Nanobody designs against a YbjN domain-containing protein

The target was a YbjN domain-containing protein from Micrococcales: MGLFSKHDAPERTPQQTPEPRELAPLTHERITATLDAHGYRYAIDGDGDIGGIWDDHVFYFVRIGADREFLQVRGRWTRPLSAEHYLEVLEVANTWNTEKVFPKTYVRVEDDLLGVYAEHAVDYRPGVSDSQLDQHLGCAVSTALAFFSHLDEQYPQAVEEHRALAAAARAAASASDDADEPGRA

The starting nanobody, numbered sequentially along its chain, was: DVQLVESGGGLVQPGGSLRLSCAASGDTFGIFRMGWYRQAPGKQRELVATIFLGGSTRYADSVKGRFTISRDNAKNTVYLQMNSLRPEDTAVYYCNANKLNKDGRSKSYWGQGTLVTVSS

A model of the two together, with the target as the first chain:
């Protein structure tokens, strides 16, 4: 295992000593670069804000505060659940907030639907290193998805119905394609 | 800000078919549900069909088996295929979208409506 006179070859067992971390202001470009580094797909909306979709859940990555110094990551659980479940889901969210460090969860009635949200915010007024931003973004997304998976476990009928409808739609599309195939007798 | 424009309404005989379209424009990222509502004269607006971002659909009992909602994400367009139309389907049909805004509130947007008349 030799590199040219390079005794600290990068291929050896990684050192446990952390790299120095330089703090810099949070910027829109650093957020997108971090998402790119994770291989995450994202979109820029009409106002220039960063959004993404995980497991059909919608997320936003927003800089807020008077000096745009806070990162706020907010996701919405997208399974169809009627507002009649409000008190039930409120208890689920409150229990999560009591027992888990991340994320902040909350519930809103949105006409005939129930809006269930997961949110993570970090104060970067002193600046943030690339390593910290990477970890915080990953934490925000992964813990929100953990909460949403927990909701999926609590409402398995809604999730199973959703999957069955999607599978039926794919099967119907395949059957239609076969029926339209040229040259079939 | 989202604009919804319906098209495809018209006059059709009982048993006929129509296809409604709803084109979404403007700031369309974050739309997680689109759908069709209808309002007949003297009646309350009622849900006809919805489609969620993941493709899950819901239908009013009165239209199940006759109407199909679908979407084309590349065109930001939702369709309602209406088959086996009945005089009771006569109404103004409205497109609706629900969008997550960056301020953490879900917002509802409505089109201007397209008239469907089913009669001999």

All structures and binding effects described here were computed, not measured.

The first design replaced two nanobody residues, F32I in CDR1 and N101Y in CDR3, and predicted binding was about the same. One aromatic ring was removed and another added, but neither this design nor the start had a reliable placement on the target. The start remained the reference.

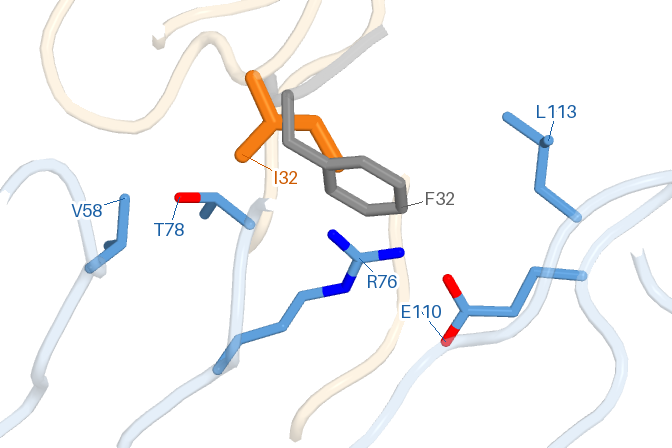
F32I near target V58, R76 and T78, with the old side chain gray, the new one orange and target residues blue. The close-ups each come from a single predicted structure, whose polar contacts are dashed; the discussion ignores those that don't recur across predictions.

S56A, in CDR2, left predicted affinity essentially unchanged. It removed only a hydroxyl, and the binding position stayed uncertain.

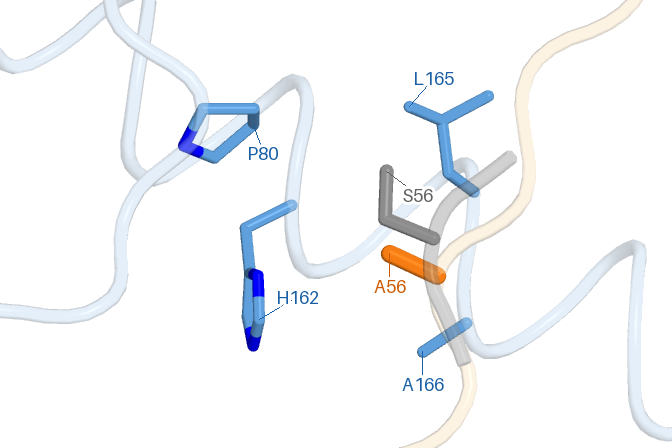
S56A near target P80, H162 and L165.

Combining G54S and R58K in CDR2 gave a poorer predicted binder. The pair restricted a flexible glycine position and swapped one positive group for another, with no dependable contacts to explain the decline.

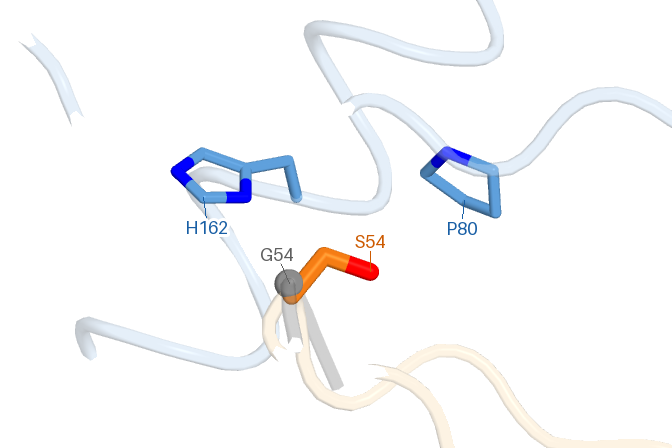
G54S near target P80 and H162, with the old binder laid onto the new pose.

With G54H and G55S, predicted binding was weaker. Consecutive CDR2 glycines both gained side chains, which may have hindered the loop's turn, though the complex was too uncertain to tell.

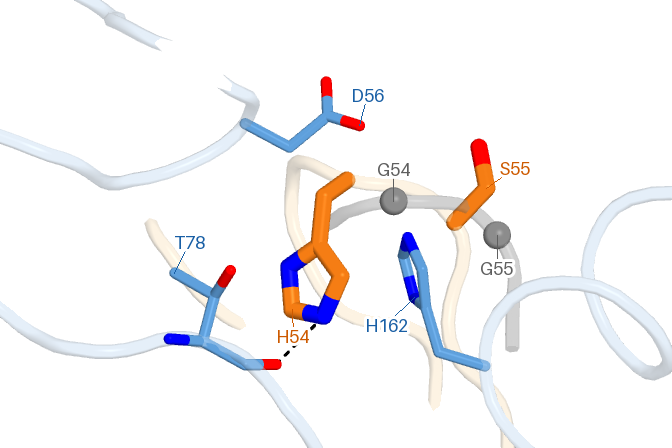
G54H and G55S near target D56, T78 and H162.

F29I, in CDR1, lowered predicted affinity. The position stayed hydrophobic but traded a flat ring for a smaller, branched side chain. The ring may have mattered, although no contact could be assigned to it yet.

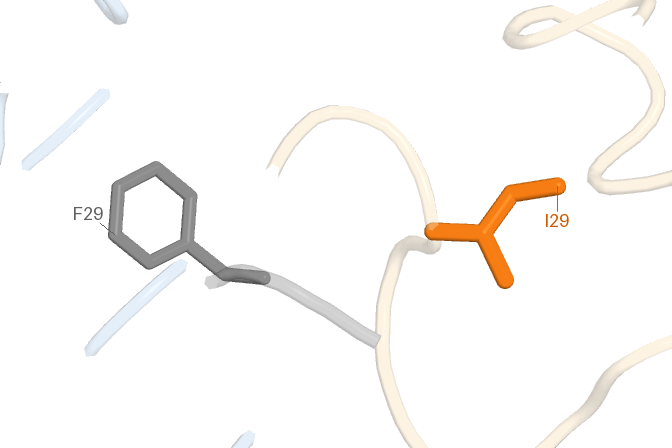
F29I, with the old binder laid onto the new pose and no target residue close enough to draw.

G54S alone made a poorer predicted binder. Again there was no trustworthy pose, but all the replacements of G54 so far were consistent with CDR2 needing glycine's backbone freedom there.

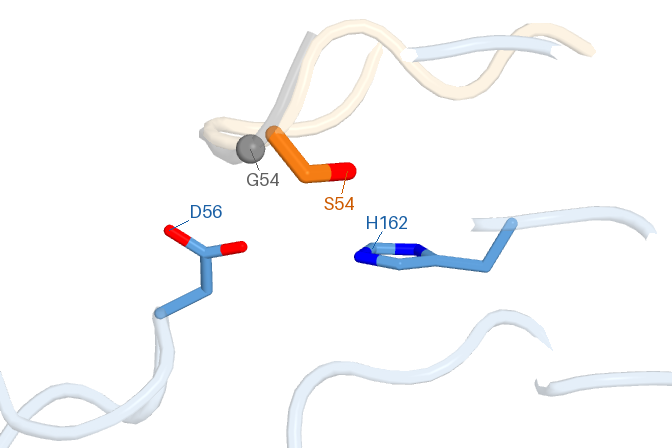
G54S near target D56 and H162.

Predicted binding was weaker with S56M in CDR2 and D103E in CDR3. Both lengthened a side chain, the second keeping its negative charge. The interface stayed undefined, and neither could be singled out.

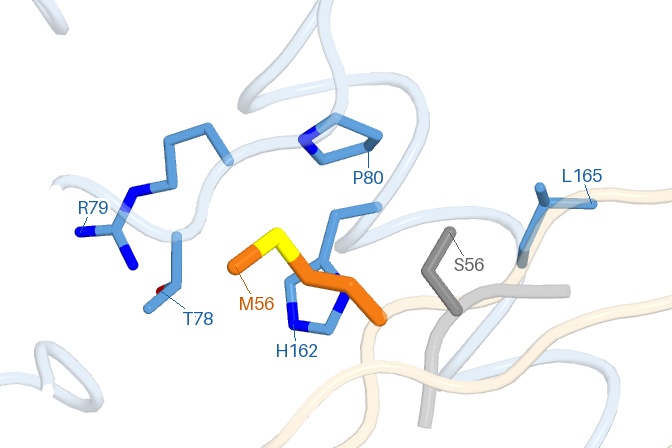
S56M near target T78, R79, P80 and H162.

S106T, in CDR3, made little difference to predicted affinity. It kept the hydroxyl and added a methyl group, without settling the nanobody on the target.

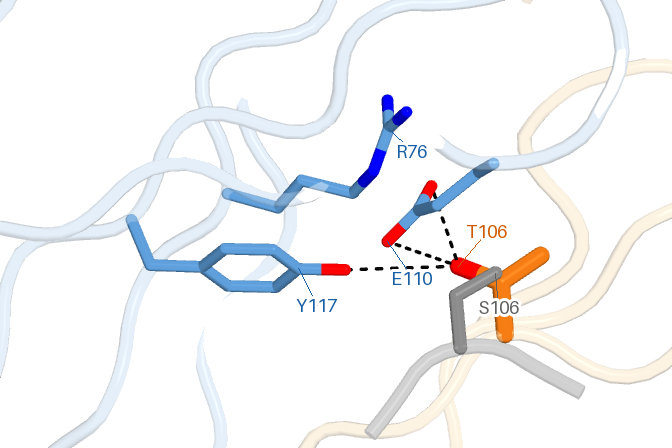
S106T near target R76, E110 and Y117.

The CDR1 pair F29Y and G30L produced a poorer predicted binder. The ring gained a hydroxyl and its neighbor gained bulk, but no credible docking showed which mattered.

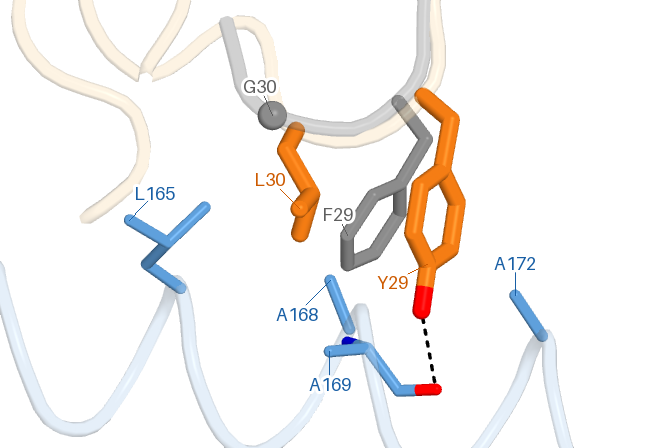
F29Y and G30L near target L165, A168 and A169, with the old binder laid onto the new pose.

Predicted affinity was lower with R58L. This removed a positive charge from CDR2, plausibly a drawback against an acidic target, though no partner could be identified at this stage.

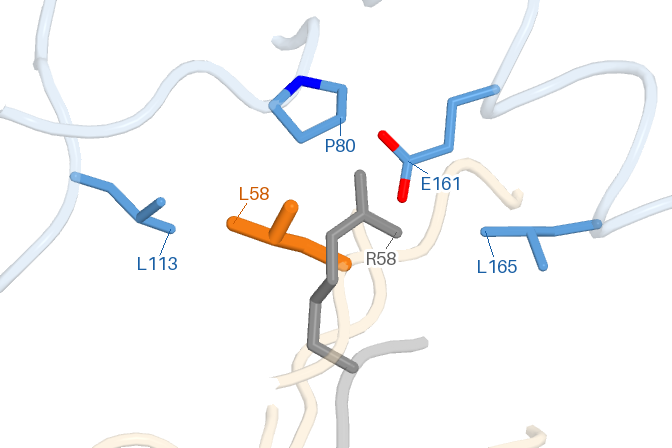
R58L near target P80, L113 and E161.

F32D in CDR1 with S108W in CDR3 weakened predicted binding. A hydrophobic position became charged and a small polar one became bulky. The placement remained too doubtful to suggest a cause.

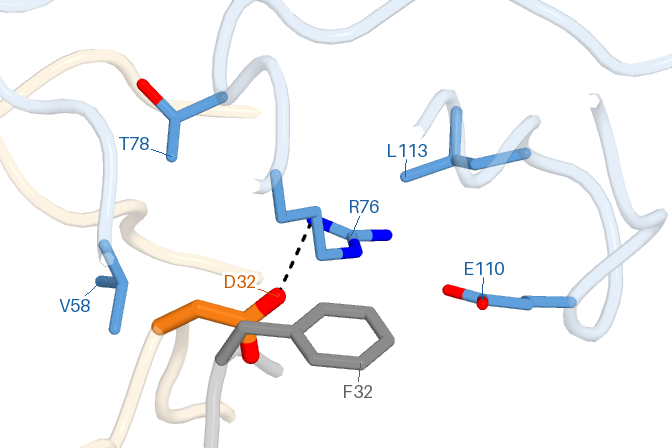
F32D near target V58, R76 and T78.

F32I together with G104L, in CDR3, gave stronger predicted binding and became the reference. A defined pose now emerged. The nanobody's I32 grazed target V58, R76 and T78, while its L104 lay against target R74, G75 and Y117 and made a backbone hydrogen bond to R108. Leucine offers a nonpolar surface that glycine lacks, suited to a tyrosine ring and an arginine's aliphatic stem. That made it a plausible anchor, but G104L was never tested alone, so the gain belonged to the pair.

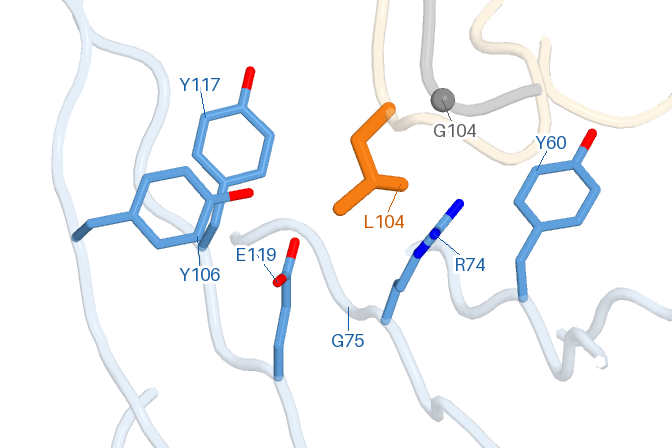
G104L near target R74, G75, Y117 and E119, with the old binder laid onto the new pose.

Adding N101Y raised predicted affinity, and this design took over as the reference. The asparagine had only brushed target Y60, and the tyrosine lightly touched both Y60 and D47. Nearby, the nanobody's L104 gained packing on target E119 and lost it on G75, while its D103 lost a salt bridge to target R74. These mixed changes did not clearly explain the gain, although the larger ring may have reseated CDR3. The same replacement had brought no benefit alongside F32I in the first design, so its value seemed to depend on L104.

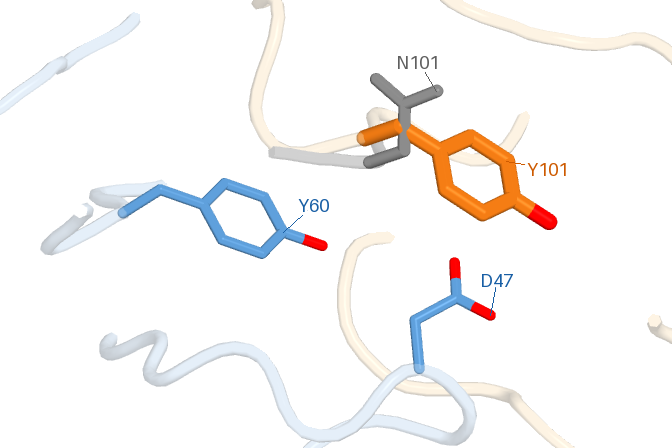
N101Y near target D47 and Y60.

D27T in CDR1 with G54L in CDR2 made a far poorer predicted binder, and the defined pose was lost. In the reference, the nanobody's D27 had packed against target D45 and G46 and hydrogen-bonded to the G46 backbone, despite lying near the like charges of D45 and D47. Its G54 had made a backbone hydrogen bond to target H162. Any relief of repulsion was apparently outweighed, perhaps by losing the aspartate's fit, the glycine's flexibility or both.

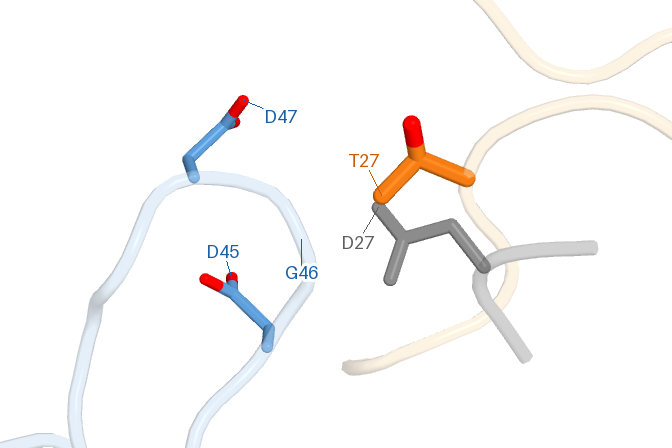
D27T near target D45, G46 and D47.

With R33I in CDR1 and S106T in CDR3, predicted binding was stronger, and both were carried into the new reference. The nanobody's R33 had sat close to target R76, positive beside positive, whereas I33 made no persistent contact. Neither serine nor threonine at 106 engaged the target steadily. Removing the repulsion was a reasonable explanation, especially as S106T had been neutral earlier. However, that test used a different background, and the pose shifted here, so the credit remained uncertain.

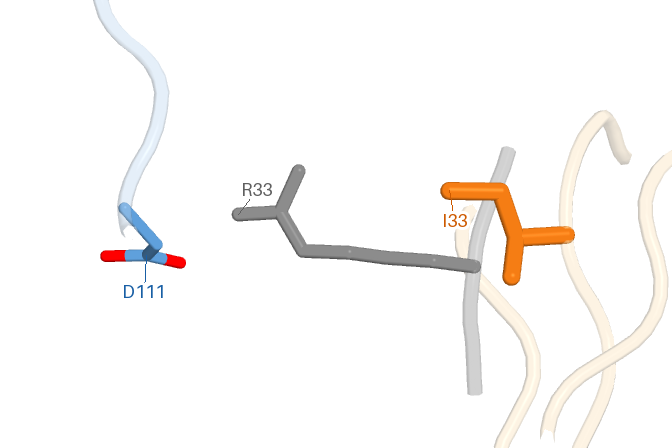
R33I near target D111.

Predicted affinity was much lower with K99Y and L104R, both in CDR3. The nanobody's K99 had made only glancing contact with target D45 and Y60, while L104 had packed against R74, Y117 and E119 and kept its backbone bond to R108. The new design had no reliable pose. An arginine at 104 could in principle pair with target E119, but it would also bring positive charge near R74 and R108. Losing the lysine beside acidic D45 may have contributed too.

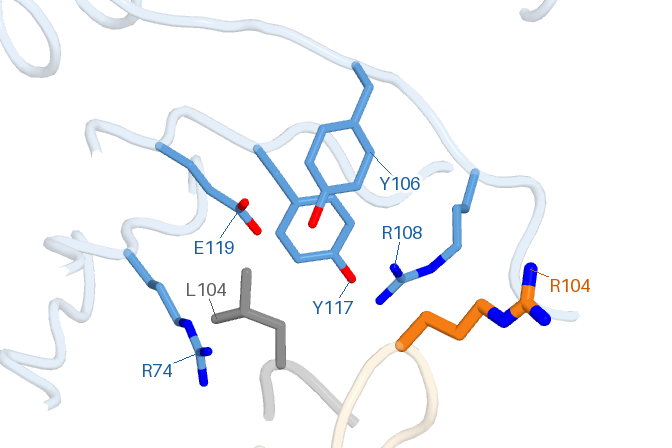
L104R near target R74, R108, Y117 and E119, with the variant laid onto the earlier design's pose.

D27T with L100Y, in CDR3, gave much weaker predicted binding. The nanobody's L100 had rested on target V58 and R76, with a backbone hydrogen bond to Y60, and D27 had held its contacts around target G46. No convincing placement survived. Tyrosine may have been too large for the leucine's site, but D27T had now appeared in two severe losses and could also have been responsible.

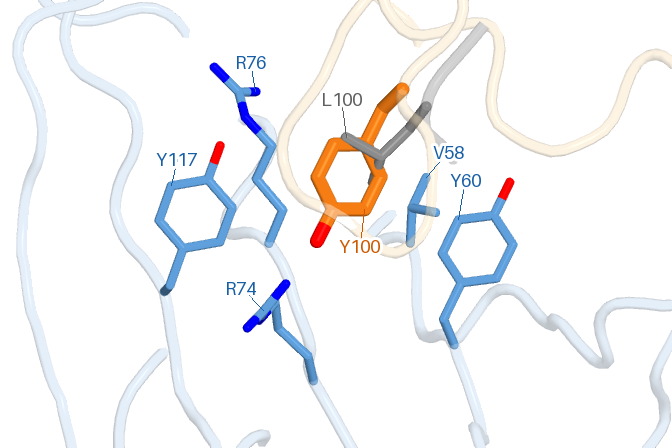
L100Y near target V58, Y60, R74 and R76.

L53Q, in CDR2, was a far poorer predicted binder. The leucine had packed against target I53 and D56, and with glutamine the complex lost its defined arrangement. Since this replacement came alone, it pointed directly to the position's importance. Most likely, a polar amide could not substitute for hydrophobic packing on the target's isoleucine.

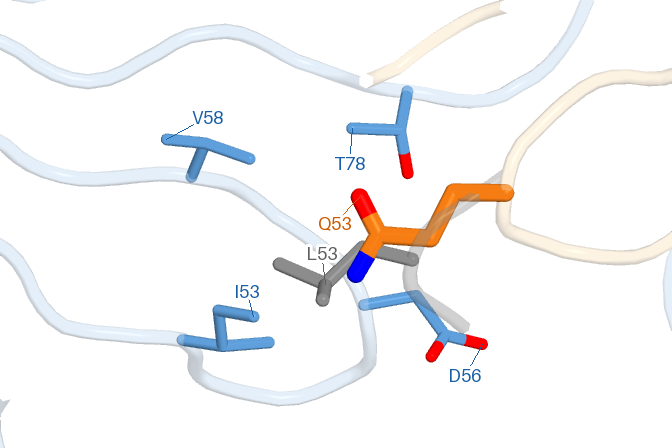
L53Q near target I53, D56, V58 and T78.

The best design overall carried F32I, R33I, N101Y, G104L and S106T. It was a far better predicted binder than the start, though its modelled interface was only moderately certain.

Its sequence was: DVQLVESGGGLVQPGGSLRLSCAASGDTFGIIIMGWYRQAPGKQRELVATIFLGGSTRYADSVKGRFTISRDNAKNTVYLQMNSLRPEDTAVYYCNANKLYKDLRTKSYWGQGTLVTVSS

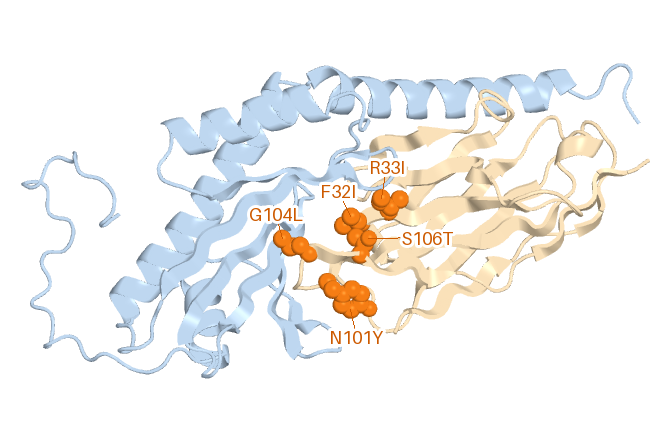
The final complex, with the target pale blue, the nanobody pale orange and side chains that differ from the start as orange spheres.

Taken together, the predictions favored hydrophobic side chains laid across the target's strands. In CDR1, F29 covered a patch including target A43, I53, V58 and Y60, and I32 met V58, R76 and T78. In CDR2, L53 rested on target I53, while F52, never varied, packed against T78, R79, P80 and L113. In CDR3, L100 and L104 combined nonpolar packing with backbone hydrogen bonds to target Y60 and R108, respectively, and tyrosine was preferred to asparagine at 101 once L104 was present.

Around that packing, the modelled interface paired the nanobody's R58 with target D112 and its K102, also never varied, with D49. The predictions favored keeping those positive charges, along with glycine at 54 and, less certainly, aspartate at 27 and an uncharged residue at 33 in place of the arginine near target R76. They argued against glutamine at 53 and against replacing F29 or R58. Tyrosine at 99 or 100 and arginine at 104 were also disfavored, though each was tested only alongside another replacement.